Mutating a nanobody against a bacterial OsmC family protein

The target is an OsmC family protein from bacteria, a family best known for enzymes that detoxify organic peroxides. The binder is a nanobody, a single antibody domain that reaches its target mainly through three loops, CDR1, CDR2 and CDR3. Each mutant below is compared with the best design so far, the parent. Nothing here is measured: the structures are computed, and each change in binding reflects how a structure prediction model rates that variant's interface. Residues are numbered sequentially along each chain shown, not by an antibody scheme.

Target sequence: MSLAEVTFPGGKKVDVDIKGLKVKTDQPKLSGGDGTAPSPFDLFFASIASCSGFYALSFCQSKGIETEGLKVSLDVDKDEEKGLISKINIEVTLPEQFPDKYKDAILRSIDLCTVKKNILNAPDFNLELK

Starting nanobody: EVQLVESGGGLVQAGGSLRLSCAASGSLRSTYGMGWYRQAPGKQRVVVASIDFLDKIYYSNSVKGRFTISRDNAKNTVYLQMNSLKPEDTAVYYCWLEKFNGVEYWGQGTQVTVSS

Here is the predicted structure of the unmutated complex.
């Protein structure tokens, strides 16, 4: 029983069935795809952003804080010499009436994002033919 | 607003080489990647080669091993070195730039003609 299984509907598209839910992927036009869906690498960023957003949402819910106006966005800095991502910047916009006393606490909660934790403590990879 | 200026096209005999340049200017923040498309007479525009913001490179199968894309980040310029040219490489070559939000910019094109 696999956590995720992929299918190949055509072109550069790769669809993923994960826990009975379907995720579509494609490649951008510059990589020979049709640009109809996020690339696997876009989903890497999407997983970080959505996990950070979930922790922010959960914090507000646990404290009874209204979430209207809560925003989480992600941007990246590039190492110009290596062509690698050097920094992932997560910006949080707090609801208008968010208590000042919780501002450090919500940032610490977002920092507990499990996607980030598994990036900072990378798993081993094993690749086999069957 | 992004402006793309291609240069380096021309007429060359089969087996020869050309080097295309594309200088980008304007608002270049959030650039996902740059590359080259080509359009042969009577055909659709197709991707030739590209390089993204992490320096990941793509080549179409028809040019792999013969063409090399490179980038000078200080000059915001992308190059296409075309070696072992064939008559089927004859096309208008377009520089192309894509932003993270999917907005695309195109150059005016430069003609490459490979005679047999």
């Amino acid at each position: 029983m696999s956590l995720a299984e992929v299918t190949f509907p055509g072109g550069k598209k790769v669809d993923v069935d994960i826990k009975g839910l379907k995720v579509k992927t494609d490649q951008p036009k510059l990589s020979g795809g049709d640009g109809t869906a996020p690339s696997p690498f876009d989903l890497f960023f999407a997983s970080i952003a959505s996990c950070s957003g979930f922790y922010a949402l959960s914090f507000c819910q646990s404290k009874g804080i209204e979430t209207e106006g809560l925003k989480v966005s992600l941007d990246v800095d590039k190492d110009e010499e290596k062509g690698l991502i050097s920094k992932i910047n997560i910006e949080v916009t707090l609801p208008e009436q968010f208590p000042d006393k919780y501002k450090d606490a919500i940032l610490r909660s977002i920092d507990l994002c499990t996607v980030k934790k598994n990036i900072l403590n990378a798993p081993d990879f094993n690749l086999e033919l069957k | 607003e992004v402006q793309l200026v291609e240069s380096g096209g021309g007429l060359v005999q089969a087996g020869g080489s050309l080097r295309l340049s594309c200088a980008a200017s304007g608002s270049l923040r959030s650039t996902y990647g740059m590359g080259w498309y080509r359009q042969a007479p009577g055909k659709q525009r197709v991707v030739v080669a590209s390089i993204d913001f992490l320096d990941k490179i793509y080549y179409s199968n028809s040019v792999k091993g013969r063409f090399t894309i490179s980038r000078d980040n200080a000059k915001n310029t992308v190059y296409l070195q075309m070696n072992s040219l064939k008559p089927e490489d004859t096309a208008v070559y377009y520089c192309w730039l894509e932003k993270f939000n999917g907005v695309e910019y195109w150059g005016q094109g430069t003609q490459v003609t490979v005679s047999s």

The target site combines a loop running from P28 to G32, a helix carrying F41 and F45, and strands carrying D75 to K78 and L84 to I85. It is greasy in the middle, with charges of both signs on the strands. In the starting pose, the binder's Y32, S50 and W96 gather around the target's L30, its Y58 covers S31 and G32, and its F53 and L54 reach the helix and strands.

The first mutant is F53A, in CDR2. It is a poorer predicted binder, so the parent stays. F53 packs against the target's F45, and its backbone hydrogen-bonds to K78. The model doesn't place A53 confidently, but alanine has no ring to fill that greasy contact, which probably explains the drop.

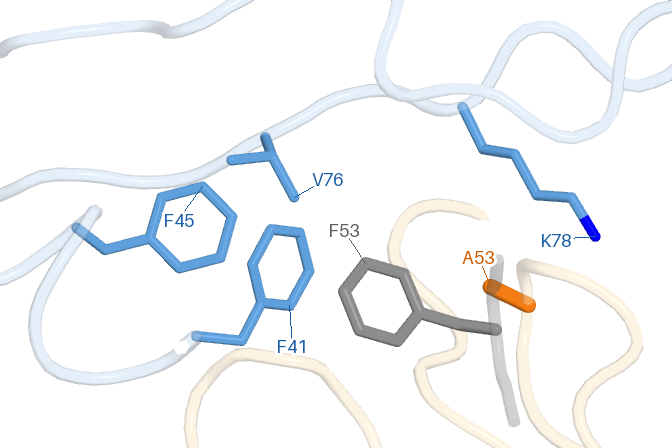
F53A in close-up, with the old side chain gray, the new one orange and the target's F41, F45, V76 and K78 blue. Each close-up shows one of several predicted models, with close polar atoms joined by dashes; the description keeps to bonds found in a majority of the models.

Next comes S50Q/Y58F, both in CDR2. This mutant is also a poorer predicted binder and is dropped. In the parent, the S50 side chain hydrogen-bonds to the backbone of the target's L30 and touches that leucine, while Y58 lies on S31 and G32. Neither new side chain has a reliable position. Glutamine may simply be too big for serine's place, but the pair can't be separated.

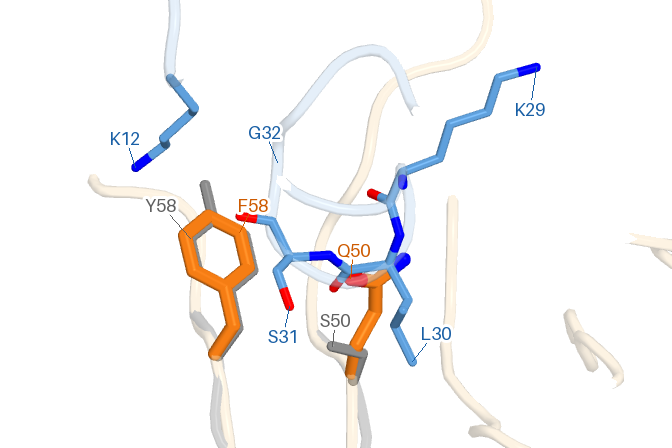
S50Q/Y58F laid onto the earlier pose, beside the target's K12, K29, L30, S31 and G32.

S30N/L54T changes one residue in CDR1 and one in CDR2. The double mutant is a better predicted binder and becomes the parent. S30 has no steady target contact, whereas N30 hydrogen-bonds to the target's D75. L54 leaves F41, L84 and I85, and T54 only grazes G83. The whole pose shifts: the binder's R29 forms a salt bridge with D77, T31 makes a backbone hydrogen bond to K78, and F53 gives up its own backbone bond there but packs on F41. The new polar and charged contacts may outweigh the lost greasy ones, though neither mutation can claim the gain.

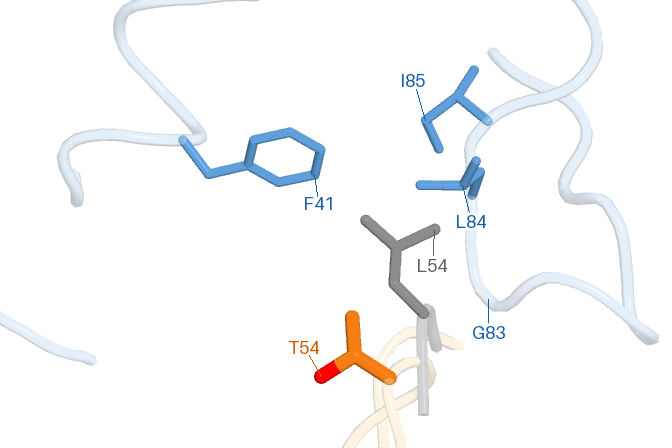
L54T in close-up, with the target's F41, G83, L84 and I85.

T54L/F100G puts leucine back at position 54 and strips a side chain from CDR3. It is a far poorer predicted binder, and the parent is kept. F100 packs on the target's F41, F45, V76 and I85, a broad greasy contact that glycine cannot make. That loss is a likely cause, but the model is unsure of both new residues, and T54L may contribute.

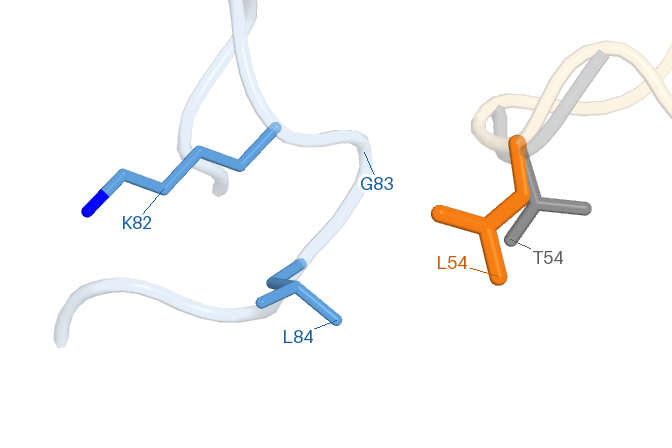
T54L laid onto the earlier pose, near the target's K82, G83 and L84.

S50F stands alone, and it too is a far poorer predicted binder; the parent is unchanged. The small S50 sits against the target's L30 and hydrogen-bonds to its backbone. Phenylalanine cannot make that bond with its side chain, and it is much larger, so crowding is a reasonable inference. Its modelled position is uncertain.

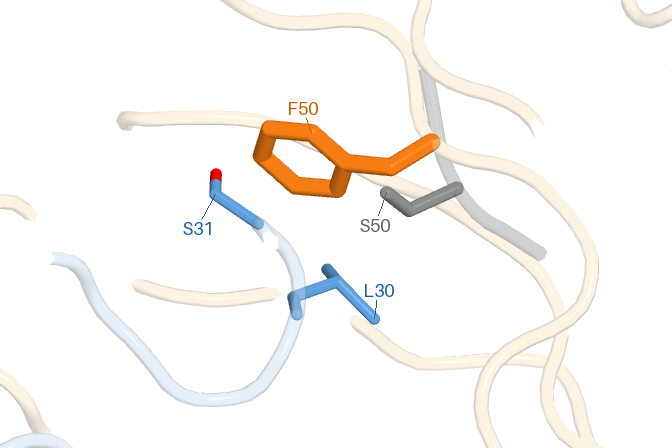
S50F in close-up, with the target's L30 and S31.

R29K/Y32M alters two CDR1 residues. The result is a poorer predicted binder, and the parent stays. R29 holds a salt bridge with the target's D77, and Y32 lies on L30. Lysine keeps the positive charge, so lost charge is not the explanation; losing the tyrosine's ring may matter more. The model settles neither new side chain.

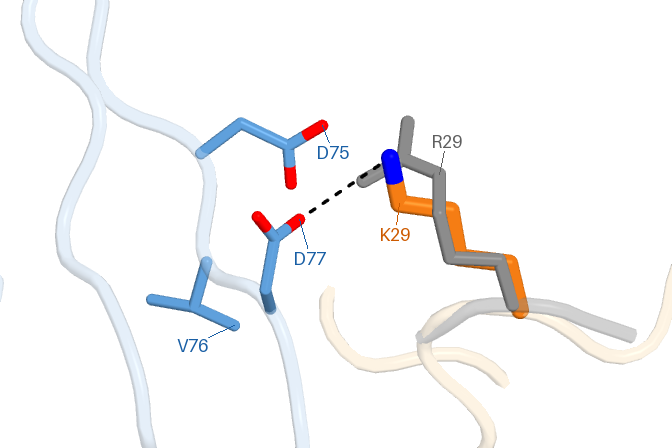
R29K in close-up, with the target's D75, V76 and D77.

T54F returns to CDR2 with an aromatic residue. Alone, it makes no real difference: the mutant is about as good a predicted binder as the parent, which is kept. F54 packs on the target's F41 and L84, where T54 barely met G83. Meanwhile F53 trades its contacts with F41 and G83 for K78, regaining its backbone bond there, as T31 loses its own. The binder's R71 also ends up near K78, a like charge. Gains and losses may roughly cancel.

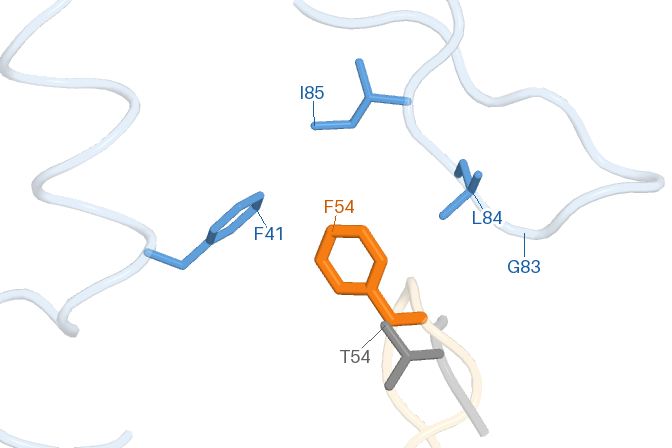
T54F in close-up, with the target's F41, G83, L84 and I85.

Y32R/F100N swaps an aromatic residue in CDR1 and another in CDR3 for polar ones. It is a far poorer predicted binder and goes no further. Y32 covers the target's L30, and F100 covers F41, F45, V76 and I85. Arginine and asparagine are poorly suited to such greasy surroundings, a plausible reason for the fall, although their poses are unclear and their effects inseparable.

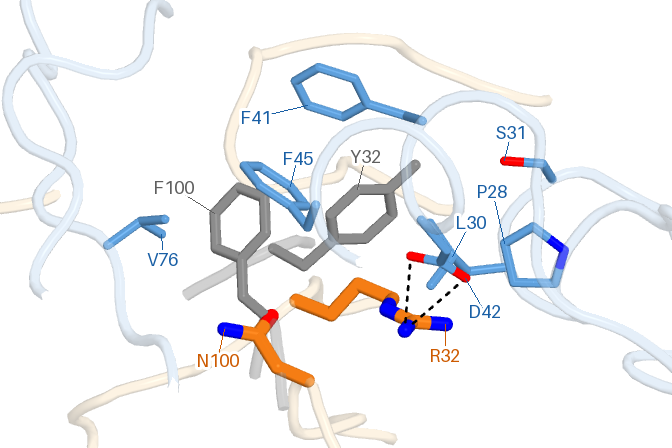
Y32R/F100N in close-up, with the target's P28, L30, S31, F41, D42, F45 and V76.

R29S/N30S trims two neighbors in CDR1. This mutant is a far poorer predicted binder, so the parent remains. R29 pairs with the target's D77 and N30 hydrogen-bonds to D75. Serine carries no charge to pair with an aspartate, which probably hurts at position 29. Neither serine is placed with confidence, and the share of each is unknown.

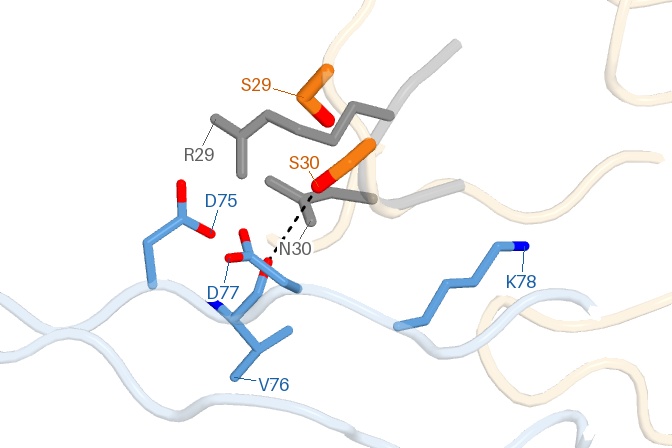
R29S/N30S in close-up, with the target's D75, V76, D77 and K78.

M34R, also in CDR1, is a better predicted binder and becomes the parent. Yet neither M34 nor R34 has a steady contact with the target. The only changes are at F53, which now packs on K78 and no longer on L84. These contacts don't explain the improvement.

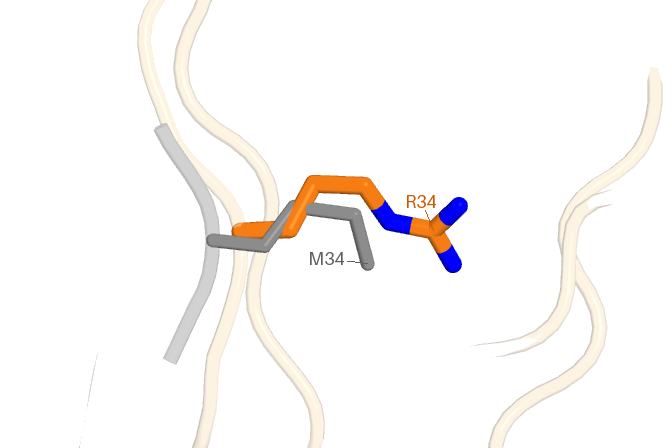
M34R in close-up, with no target residue near enough to be drawn.

T54F/W96M combines the earlier CDR2 mutation with one in CDR3. The pair is a better predicted binder and is carried forward as the parent. F54 packs on the target's F41, and M96 stays on L30 just as W96 did. The pose shifts again: the binder's V47 reaches L30 and F53 reaches I85, while F53 leaves F41, Y58 leaves L30, and N30 loses a hydrogen bond to the backbone of V76. More greasy contact around F41 and L30 may help. T54F made no difference by itself in an earlier parent, but W96M is never tried alone, so the credit stays shared.

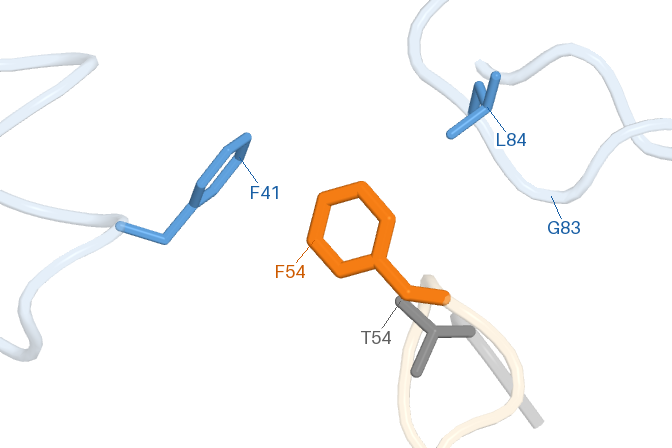
T54F in close-up, with the target's F41, G83 and L84.

S50N/M96Y touches CDR2 and CDR3. It is a poorer predicted binder, and the parent holds. N50 still rests on the target's L30 but loses the hydrogen bond to its backbone. Y96 also stays on L30, and the binder's E98 joins it there. The lost bond is a fair suspect, with M96Y not ruled out.

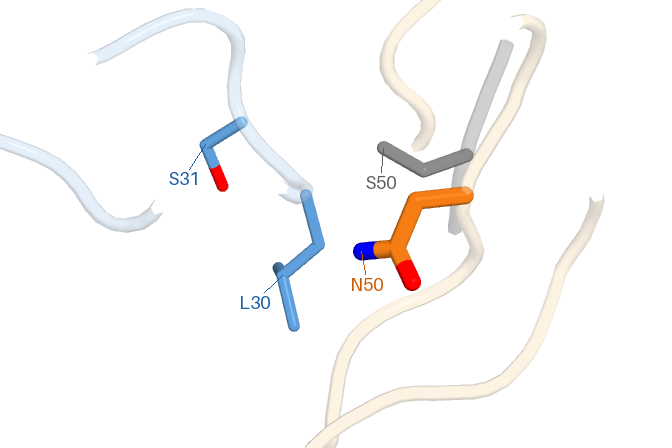
S50N in close-up, with the target's L30 and S31.

F54N/Y58W changes two aromatic positions in CDR2. The mutant is a far poorer predicted binder and is set aside. N54 loses F41 and hardly reaches G83, while W58 keeps S31 and G32 but drops K12. F53 regains F41, F100 gains I85, and N30 again bonds to the backbone of V76, yet none of this rescues the design. Polar asparagine is a weak substitute for phenylalanine beside F41, which may be part of the reason.

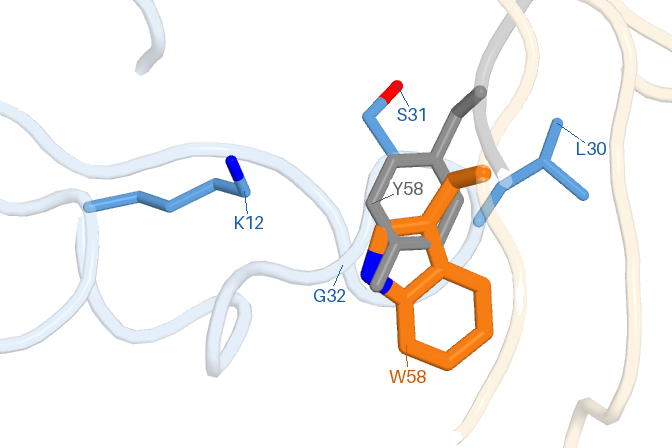
Y58W in close-up, with the target's K12, L30, S31 and G32.

Y32D/F53K places a charge in CDR1 and another in CDR2. It is a far poorer predicted binder; the parent does not change. Y32 packs on the target's P28 and L30, and F53 on K78, L84 and I85, with a backbone bond to K78. Charged side chains probably suit these greasy contacts badly. Neither has a dependable pose, and the two effects can't be told apart.

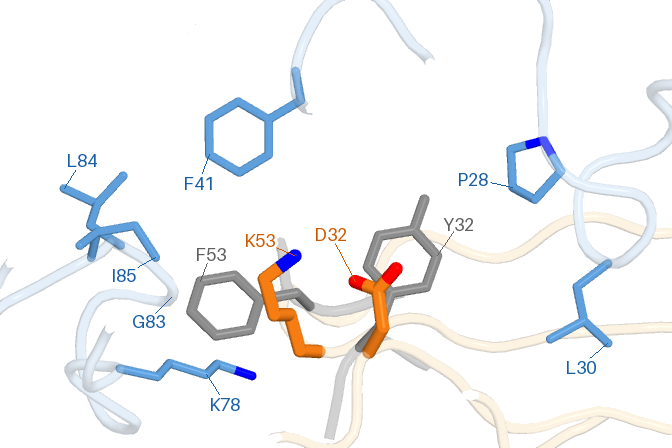
Y32D/F53K in close-up, with the target's P28, L30, F41, K78, G83, L84 and I85.

F54Y/Y58T revisits the same two CDR2 positions. Again the result is a far poorer predicted binder, and the parent stays. Y54 still packs on F41, but T58 has no steady contact where Y58 covered K12, S31 and G32. V47 also leaves L30. New contacts from R29 to D75, N30 to the backbone of V76 and Y32 to S31 don't make up for it. Threonine is probably too small to replace tyrosine here, though F54Y may share the blame.

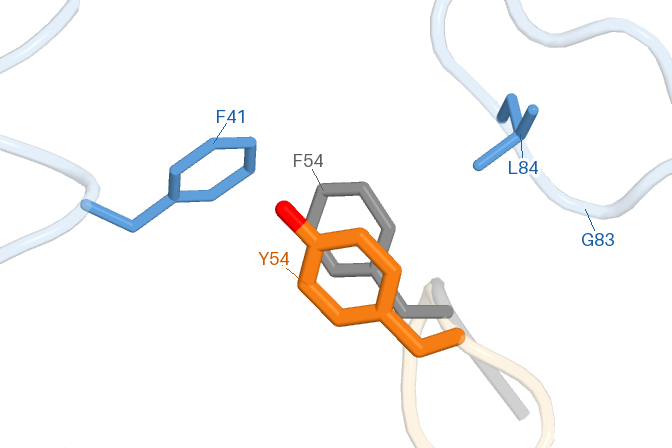
F54Y in close-up, with the target's F41, G83 and L84.

N101S, in CDR3, leaves the prediction essentially level: it is about as good a predicted binder as the parent, which is retained. Neither N101 nor S101 steadily contacts the target, which fits the lack of effect.

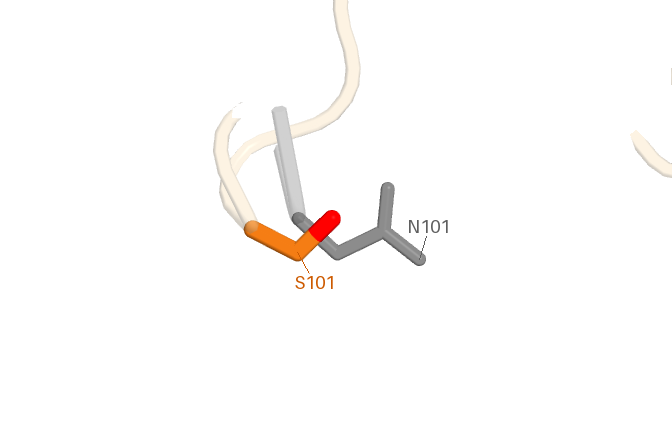
N101S in close-up, with no target residue near enough to be drawn.

F53T/F54L shrinks two neighboring CDR2 side chains. It is a far poorer predicted binder and is not kept. T53 still touches K78 but loses L84, I85 and the backbone bond, while L54 moves from F41 to L84. Losing two aromatic rings from a greasy surface likely costs contact, in proportions that can't be assigned.

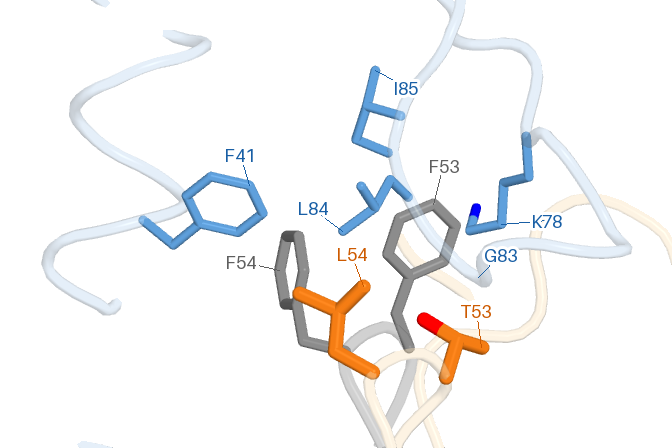
F53T/F54L in close-up, with the target's F41, K78, G83, L84 and I85.

E98L, in CDR3, is a better predicted binder and becomes the parent. E98 barely meets the target's L30, whereas L98 packs on both P28 and L30. R29 adds a salt bridge with D75, and Y32 hydrogen-bonds to S31. Exchanging a charge for a greasy side chain suits this patch, a likely reason for the gain.

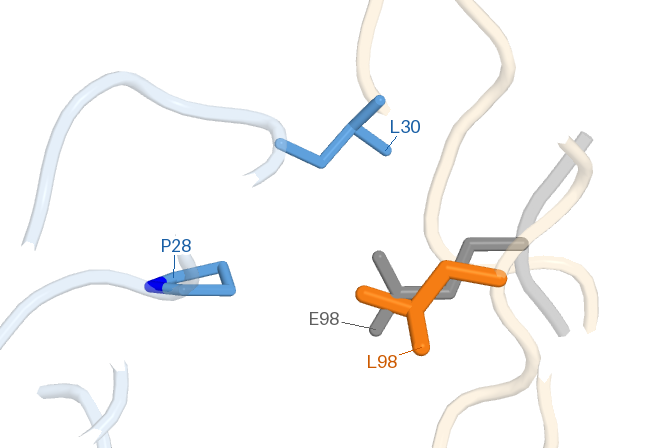
E98L in close-up, with the target's P28 and L30.

That mutant is the best design overall. It carries S30N, M34R, L54F, W96M and E98L, and is a far better predicted binder than the starting nanobody, with a moderately confident modelled interface.

Final nanobody: EVQLVESGGGLVQAGGSLRLSCAASGSLRNTYGRGWYRQAPGKQRVVVASIDFFDKIYYSNSVKGRFTISRDNAKNTVYLQMNSLKPEDTAVYYCMLLKFNGVEYWGQGTQVTVSS

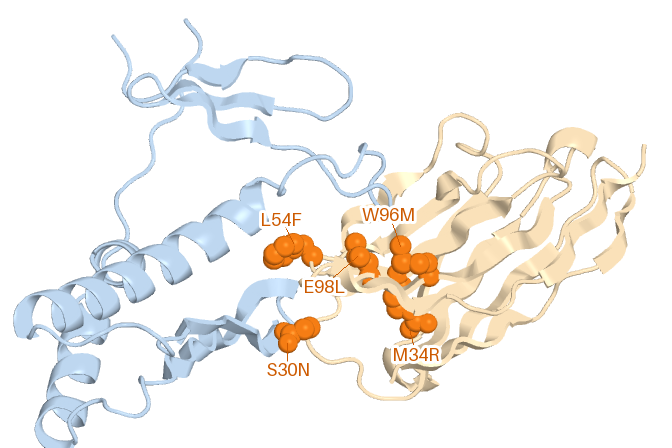
The whole final complex, with the target pale blue, the binder pale orange and the side chains that differ from the start shown as orange spheres.

What does this target want from a binder? Around its P28 and L30, the predictions favor greasy or aromatic side chains: Y32, M96 and L98 in the final design. Position 50 there favors a small serine that can bond to L30's backbone; every larger replacement does worse, although only S50F is tested alone. Y58 covers K12, S31 and G32, and all three of its replacements fall in mutants that do worse, each with a partner mutation.

Along the helix and strands, the predictions favor aromatic residues at 53, 54 and 100. The evidence is clearest at 53, where alanine alone does worse. Phenylalanine at 54 appears in the best design but gives no gain alone, and F100 is only tested alongside other changes. Facing D75 and D77, arginine at 29 looks suitable, and lysine in its place comes only with a second mutation.

The predictions advise against polar or charged side chains facing the greasy patches, and against bulk at position 50. M34R is a reminder that a residue without target contact can still shift the prediction for reasons the contacts don't show.